Side-chain substitutions in a nanobody designed against a Campylobacter copper-binding protein

The target was a copper-binding protein (DUF461 domain) from Campylobacter, and the binder was a nanobody of 112 residues. All structures, and all gains, losses and unchanged outcomes, were estimated by computation rather than measured.

Target sequence: MKKLFVFFIFLTYCFSGEIEISNVFAKQTMDHKNGAVFMDITNNLEADVKIIGASSSAYEAVELHTHKIMDNMMAMVKINDIDIPKDSTIKLMPKGLHFMLFGAKKEINNNKGIDLTINFNTGKSVTIKNILLFDAKKKLFLEK

Starting design: EVQLVESGGGLVQAGGSLRLSCVASGIILSPFGVAWYRQPPGNERDWVATIDLGSTDYADSVKGRFTVSRDNAKNTLYLQMNSLEPEDTATYYCWDFDDRIWGQGTLVTVSS

Predicted complex (target, then binder):
């Protein structure tokens, strides 16, 4: 039984999945300078939390955005935080809440993808690695 | 009832022009990207042109001949195809990034 309990120590660290992230997908603009990231976020906590910021080592800035209908057109609007109610799943999606990626520091190696670190009002963060970006010339993410 | 409906395809002689339209209903066309793809007979679906976040780009084979545009008031994506070649023969599809849905396609046949 000696080998299994070393494994539990590492799994305890993985249990910070009280916030669960799934269905991650991303896009870069055709000039490769900017992008967006979308996902589902599930809050399994008994308390409401907020996303208060995000960062990526590949980009100069990451912003929280939503869309609004203005004069029959859809406009992206920067926001300061995203509420995630207790015991809920919030969908960050193209025509709703999402992360905007600004100012790629260098050309993205899309075989590795990018990272995204999400900061919460609790003082904790979640890092997603190896996020592949939609490439119009490749069929990645064309099908659901 | 979300859908994209392509139209404007047909038979045209080499050197001719066609204008394709893609009308969206049930959604507003994505600011993140709307695109034209084409599937030549017996081949895979290939990227043709994209308009996203204030910019456009084209496959090398169509640059200078094709122009993608959109009319947001009409919720419509366009593809102006000039100087058509037999190699442009394909079913042309509209694609919207936000919903990741396809239209049913419009057939373009370019005869020599």
């Amino acid at each position: 039984m000696k080998k299994l309990f070393v494994f539990f120590i590492f799994l305890t660290y993985c249990f910070s999945g009280e916030i669960e992230i799934s269905n991650v997908f991303a896009k870069q603009t055709m000039d490769h300078k900017n992008g967006a990231v979308f996902m589902d976020i599930t809050n399994n906590l008994e308390a409401d939390v907020k996303i208060i910021g995000a960062s990526s080592s590949a980009y100069e800035a990451v912003e929280l955005h939503t869309h609004k209908i203005m004069d029959n057109m859809m406009a992206m609007v920067k926001i300061n935080d995203i509420d995630i109610p207790k015991d809920s799943t919030i969908k960050l999606m193209p025509k709703g809440l999402h992360f905007m990626l600004f100012g790629a520091k260098k050309e993205i190696n899309n075989n590795k993808g990018i990272d995204l670190t999400i900061n919460f009002n609790t003082g904790k963060s979640v890092t997603i690695k190896n996020i592949l970006l939609f490439d119009a010339k490749k069929k990645l993410f064309l099908e659901k | 009832e979300v859908q994209l409906v392509e139209s404007g395809g047909g038979l045209v002689q080499a050197g001719g022009s066609l204008r394709l339209s893609c009308v969206a209903s049930g959604i507003i066309l994505s600011p993140f990207g709307v695109a034209w793809y084409r599937q030549p007979p017996g081949n895979e679906r290939d990227w043709v042109a994209t308009i996203d976040l204030g910019s456009t780009d084209y496959a090398d084979s169509v640059k200078g001949r094709f122009t993608v545009s959109r009319d947001n008031a009409k919720n419509t994506l366009y593809l102006q195809m000039n100087s058509l070649e037999p190699e442009d023969t394909a079913t042309y599809y509209c694609w919207d990034f936000d919903d990741r849905i396809w239209g049913q396609g419009t057939l373009v046949t370019v005869s020599s």

Numbering runs sequentially along each chain, not by an antibody scheme. Residues belong to the binder unless marked as the target's.

The starting design used all three of its binding loops. In CDR1, F32 lay among target residues K27, A36, F38, H67, M76, P94, H98 and M100. In CDR2, D52 formed a salt bridge with target K27 and a hydrogen bond to the backbone of target M30. In CDR3, W95 and F97 met a largely hydrophobic surface that included target F25, F38, F134 and L142, while D98 and D99 both paired with target K95. The framework also took part: Y37 hydrogen-bonded to the backbone of target A136, E44 paired with target K139, W47 rested on target M30, and W102 on target L142.

Each step was made on the baseline, the best design up to that point, and compared with it.

Step 1. D98->I in CDR3 lowered predicted affinity. The aspartate had rested against target P94 and K95 and formed a salt bridge with the lysine. The variant could not be placed reliably on the target, so its contacts were unknown. A branched, nonpolar side chain may have been a poor neighbour for the lysine. The starting design remained the baseline.

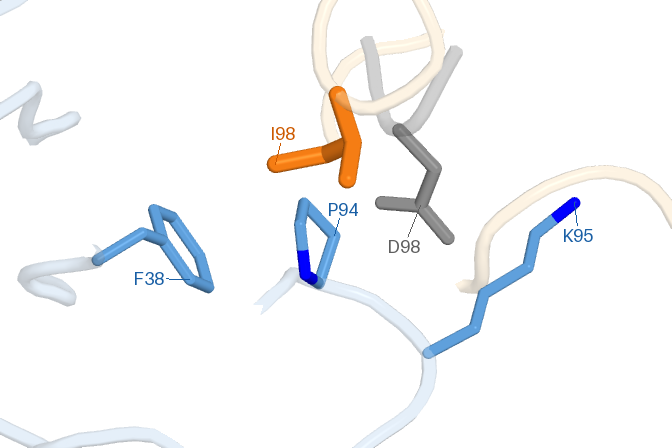
D98->I laid onto the earlier design's pose, with the old side chain in gray, the new one in orange, and target F38, P94 and K95 in blue. Dashes in these pictures mark polar contacts in a single prediction; the text counts only contacts that most of the models share.

Step 2. With L53->F/R100->S, predicted affinity was much lower, and the pair was dropped. L53 in CDR2 had lain against target T29, and R100 in CDR3 against target K144. One substitution added bulk and the other removed length and charge, but no dependable model of the complex emerged, and their effects could not be separated.

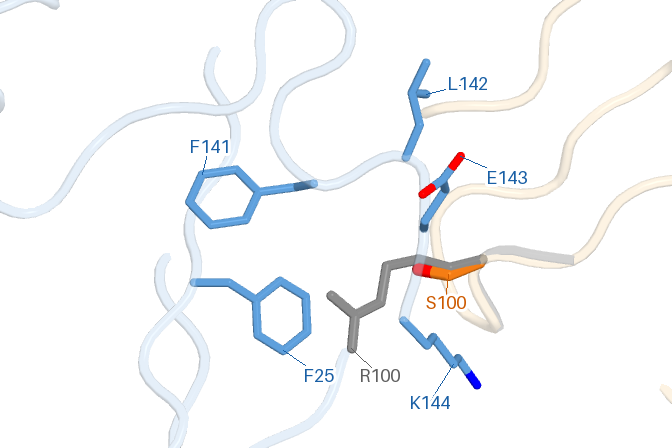
R100->S laid onto the earlier design's pose, near target F25, E143 and K144.

Step 3. D99->F in CDR3 gave lower predicted affinity and was not kept. D99 had made a salt bridge with target K95 and a backbone hydrogen bond to target K144. Phenylalanine cannot form that ion pair, which was a plausible cause, although the variant's placement was too uncertain to confirm it.

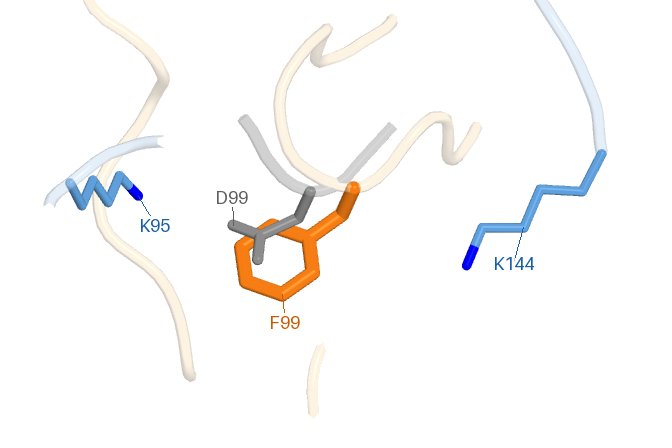
D99->F beside target K95 and K144.

Step 4. S30->G in CDR1 gave higher predicted affinity. Serine and glycine alike only grazed target K95, and D98 lost its salt bridge to that lysine, so the contacts did not explain the gain. Glycine allows backbone angles that other residues disfavor and may have let the loop settle more easily. The variant became the baseline.

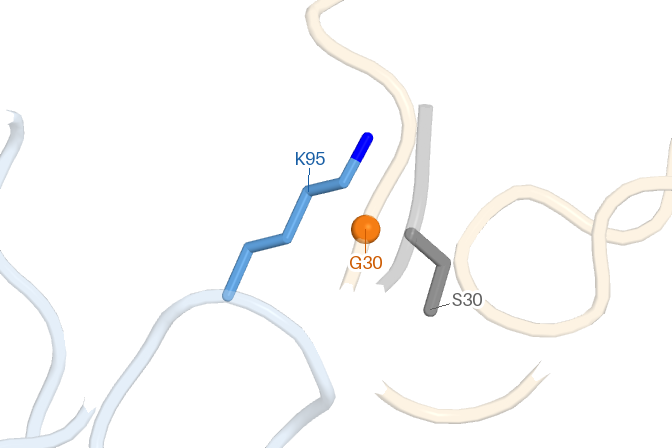
S30->G beside target K95.

Step 5. R100->Q left predicted affinity essentially unchanged. In the baseline the arginine lay against target F25 and K144, whereas glutamine found no lasting partner. W95 and W102 also came away from target L142. These losses carried no evident cost, but without a gain the baseline kept R100.

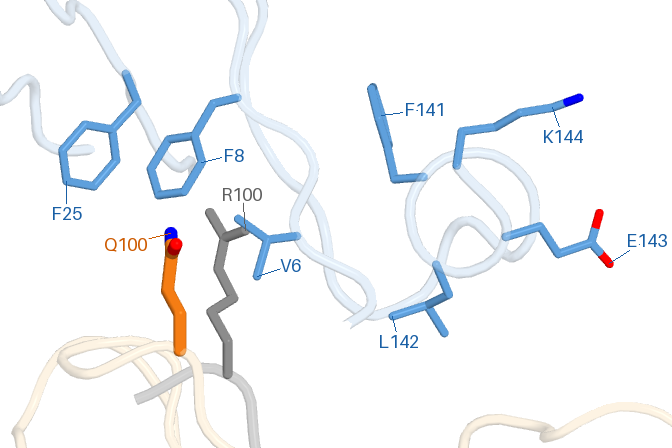
R100->Q with target F25, L142 and K144 among the surrounding residues.

Step 6. Predicted affinity was lower for W95->F/D99->E in CDR3, and neither was retained. Tryptophan had covered target F134 and L142, while the smaller ring only brushed the leucine. Glutamate preserved the salt bridge to target K95 but not the backbone hydrogen bond to target K144. Elsewhere, I28 and F97 gained packing, F32 lost some, and Y37 lost its hydrogen bond. Either substitution could have been responsible.

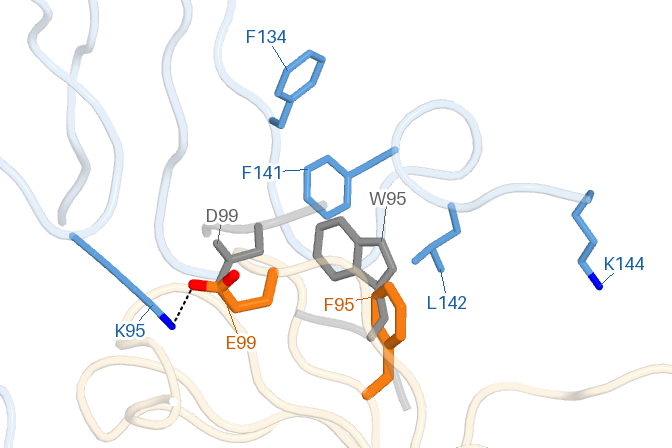
W95->F/D99->E with target K95, F134, L142 and K144.

Step 7. L29->E/D98->Q made predicted affinity much lower, and the baseline stood. L29 in CDR1 had scarcely reached target K95, while D98 sat against target P94 and K95. The variant had no trustworthy pose. A leucine with so little target contact might have been supporting its own loop, a role ill suited to glutamate, but the paired change left this untested.

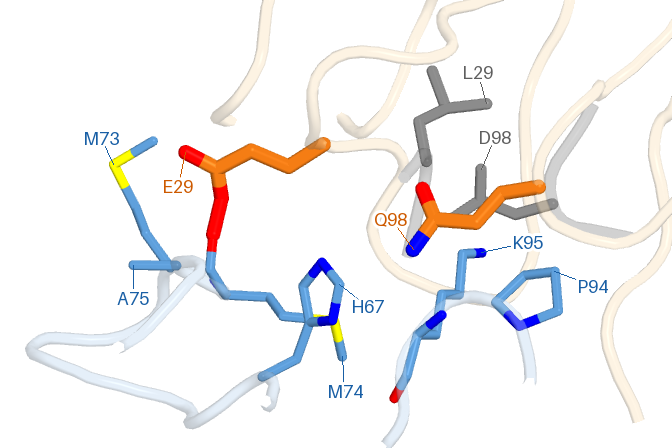
L29->E/D98->Q with target M74, P94 and K95.

Step 8. For D98->Y/D99->G, predicted affinity was much lower, and both were discarded. The pair removed both aspartates beside target K95, including the one that still formed a salt bridge. The new contacts could not be established. Lost charge complementarity was a reasonable inference, though tyrosine's bulk or glycine's flexibility could also have disturbed CDR3.

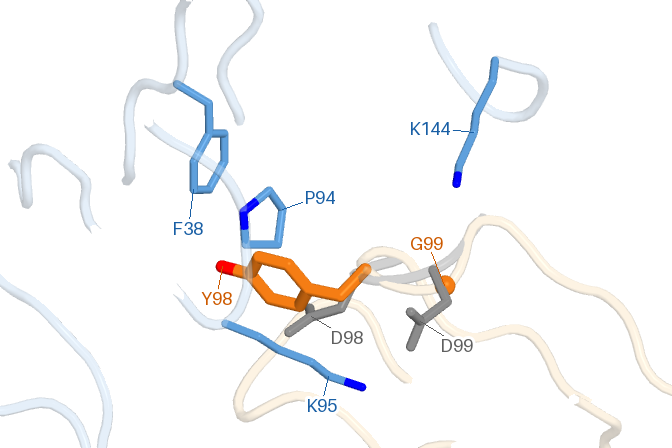
D98->Y/D99->G laid onto the earlier design's pose, near target P94, K95 and K144.

Step 9. W95->Y on its own led to much lower predicted affinity, so tryptophan stayed. Its broad indole ring had lain on target F134 and L142, and the tyrosine variant could not be positioned with confidence. Together with step 6, this suggested that a smaller aromatic ring was a poor replacement on this hydrophobic patch.

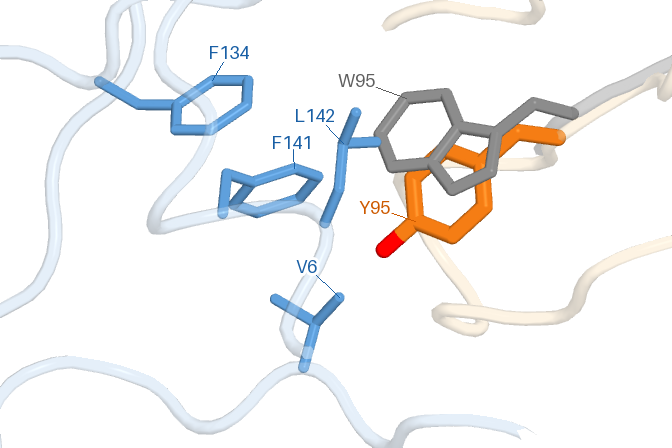
W95->Y with target F134, F141 and L142.

Step 10. R100->H lowered predicted affinity and was set aside. Histidine gave up the arginine's packing against target F25 and K144 for a glancing contact with target E143, and Y37 lost its hydrogen bond to the backbone of target A136. Since glutamine had shed the same packing without penalty, the cost more likely came from accommodating the ring or from the change at Y37.

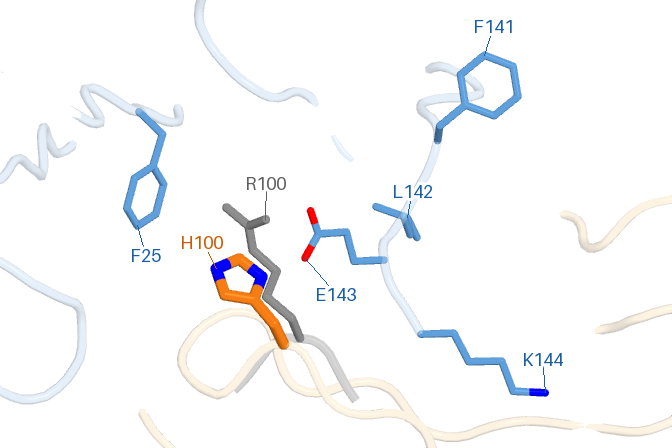
R100->H with target F25, E143 and K144.

Step 11. Predicted affinity was higher with F32->W/T56->A. In CDR1, tryptophan kept the backbone hydrogen bond to target K27 and the packing against target K27, A36, F38, M76 and M100. It reached target G35 but no longer met target H67, P94 or H98. In CDR2, alanine lightly touched target M30, where threonine had made no steady contact. F97 gained packing against target P94, and W102 left target L142. The larger ring may have fitted the hydrophobic site better, but neither substitution was tried alone. Both entered the baseline, alongside G30.

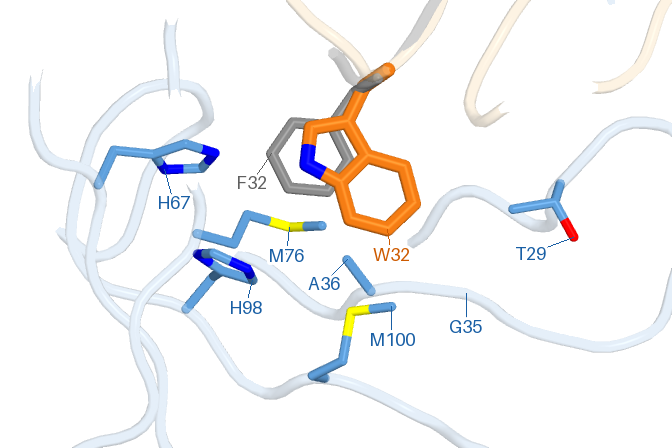
F32->W among target G35, A36, H67, M76, H98 and M100.

Step 12. S55->D in CDR2 resulted in lower predicted affinity and was not adopted. Serine had rested against target D31, whereas aspartate only skimmed target M30. W47 and T50 lost their packing with that methionine, and D52 with target T29, although W32 and W102 gained contacts. Repulsion between the new carboxylate and target D31 may have displaced the loop.

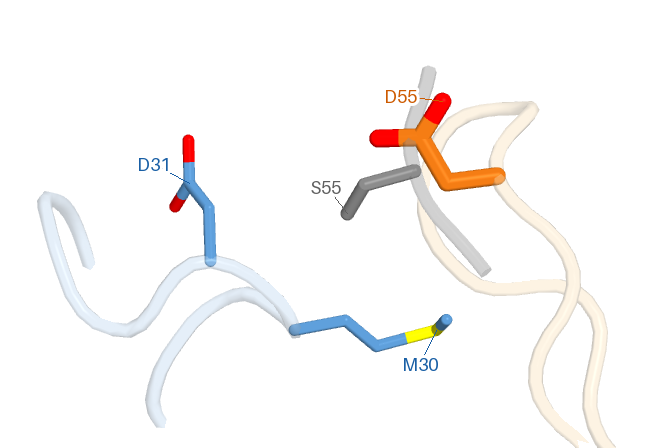
S55->D beside target M30 and D31.

Step 13. S55->G resulted in much higher predicted affinity. Like aspartate, glycine left target D31 and made only faint contact with target M30, and W102 again returned to target L142. This time the neighbouring packing survived. The contacts alone did not account for so large a gain; a flexible residue with no charge or bulk may have eased the CDR2 turn. G55 was carried into the baseline.

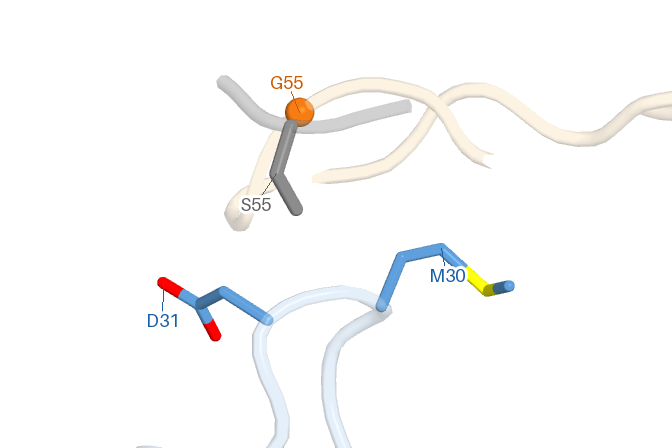
S55->G beside target M30 and D31.

Step 14. After G54->L/D98->N, predicted affinity was much lower, and the pair was rejected. G54 had lightly touched target T29, M30 and D31, and leucine settled against the threonine. Nearby, W47, D52 and L53 lost packing with target M30, T29 and M76, respectively. Asparagine kept the contact with target P94 but lost target K95. Crowding in CDR2, loss of charge in CDR3, or both could have been the cause.

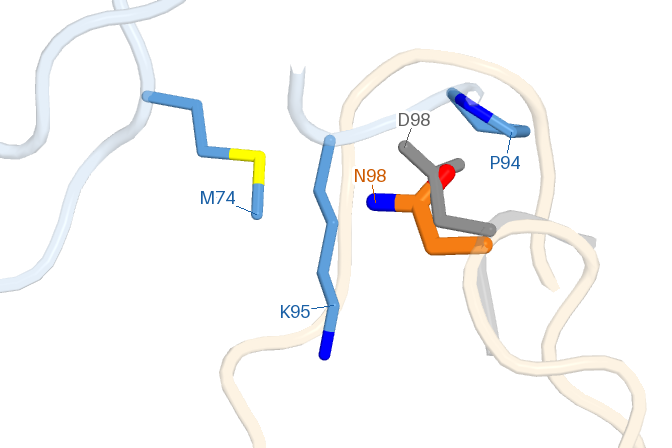
D98->N with target M74, P94 and K95.

Step 15. D52->I in CDR2 gave much lower predicted affinity, leaving the baseline as it was. Isoleucine still lay against target M30, but lost the hydrogen bond to its backbone, the salt bridge to target K27 and the packing with target T29. Framework residues Y37 and E44 also lost their contacts. New interactions, including a salt bridge from D96 to target K95, apparently did not compensate.

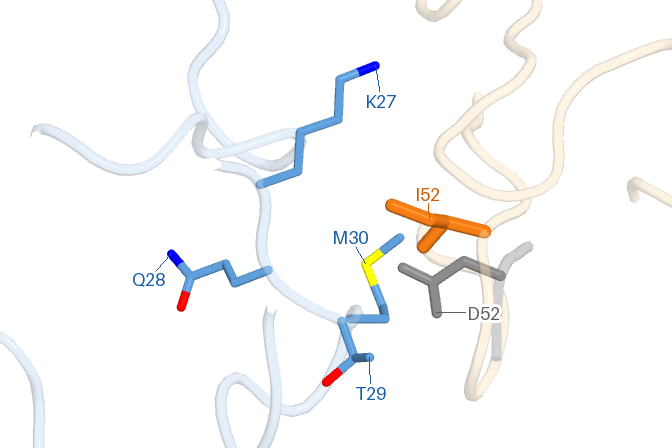
D52->I with target K27, T29 and M30.

Step 16. With D52->V, predicted affinity was again much lower, and aspartate was retained. No reliable arrangement was found for this variant. Valine, like isoleucine, can neither pair with target K27 nor accept a side-chain hydrogen bond from the backbone of target M30, so the two results pointed to a need for the polar group.

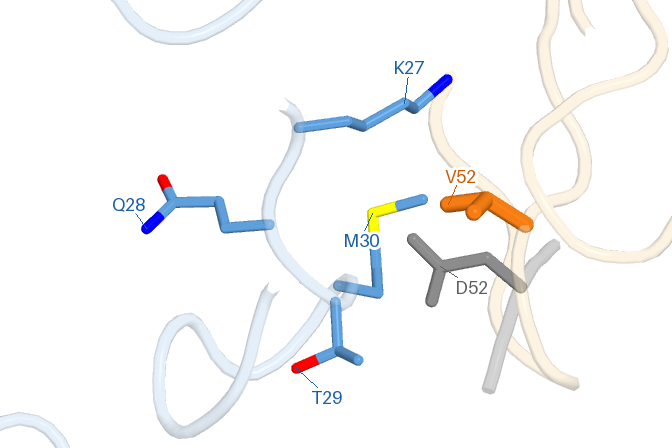
D52->V with target K27, T29 and M30.

Step 17. L53->I made no appreciable difference to predicted affinity. Leucine lay against target M76 in this baseline, and isoleucine lay against target T29 instead. The isomers share size and hydrophobicity and seemed to trade one contact for another of similar worth. The baseline kept leucine.

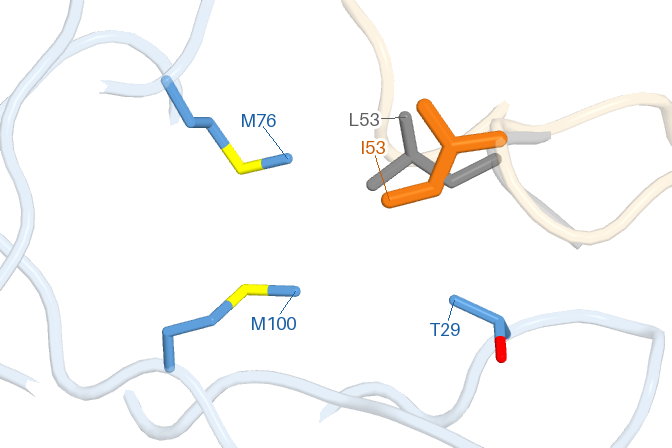
L53->I with target T29, M76 and M100.

Step 18. F97->N in CDR3 lowered predicted affinity and was not kept. The ring had contacted target F25, K27, F38, P94 and F134, whereas asparagine met only target A136. W32 and Y37 lost their hydrogen bonds, while D57 and D96 gained salt bridges to target K137 and K95. A small polar amide presumably could not fill the space among the target's aromatic rings.

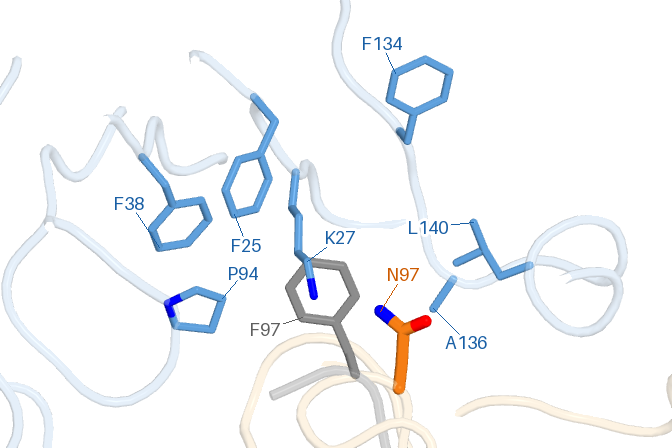
F97->N among target F25, F38, P94, F134 and A136.

The best design overall was the baseline from step 13, carrying S30->G/F32->W/S55->G/T56->A. Its predicted affinity was much higher than that of the starting design, and its interface was modelled with confidence.

Final design: EVQLVESGGGLVQAGGSLRLSCVASGIILGPWGVAWYRQPPGNERDWVATIDLGGADYADSVKGRFTVSRDNAKNTLYLQMNSLEPEDTATYYCWDFDDRIWGQGTLVTVSS

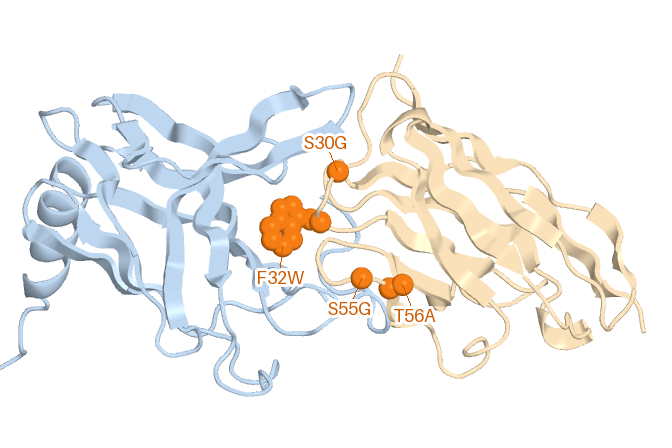
The final complex, with the target in pale blue, the binder in pale orange, and side chains that differ from the start as orange spheres.

Against this target, the predictions favored large aromatic side chains on the hydrophobic surfaces: W95 on target F134 and L142, F97 among target F25, F38 and F134, and W32, introduced together with A56, against target F38, M76 and M100. They also favored acidic residues facing the lysines, most clearly D52 at target K27 and the backbone of target M30. Aspartate was preferred at binder positions 98 and 99 beside target K95, although the D98 salt bridge itself was dispensable. Framework residues Y37, E44, W47 and W102 completed the modelled interface but were never varied.

At binder positions 30 and 55, the predictions favored glycine, despite its minimal contact with the target. They tolerated isoleucine at 53 and glutamine at 100. They disfavored nonpolar replacements for the aspartates at 52, 98 and 99, a smaller ring at 95, a small polar residue at 97, histidine at 100, and a negative charge at 55 next to target D31.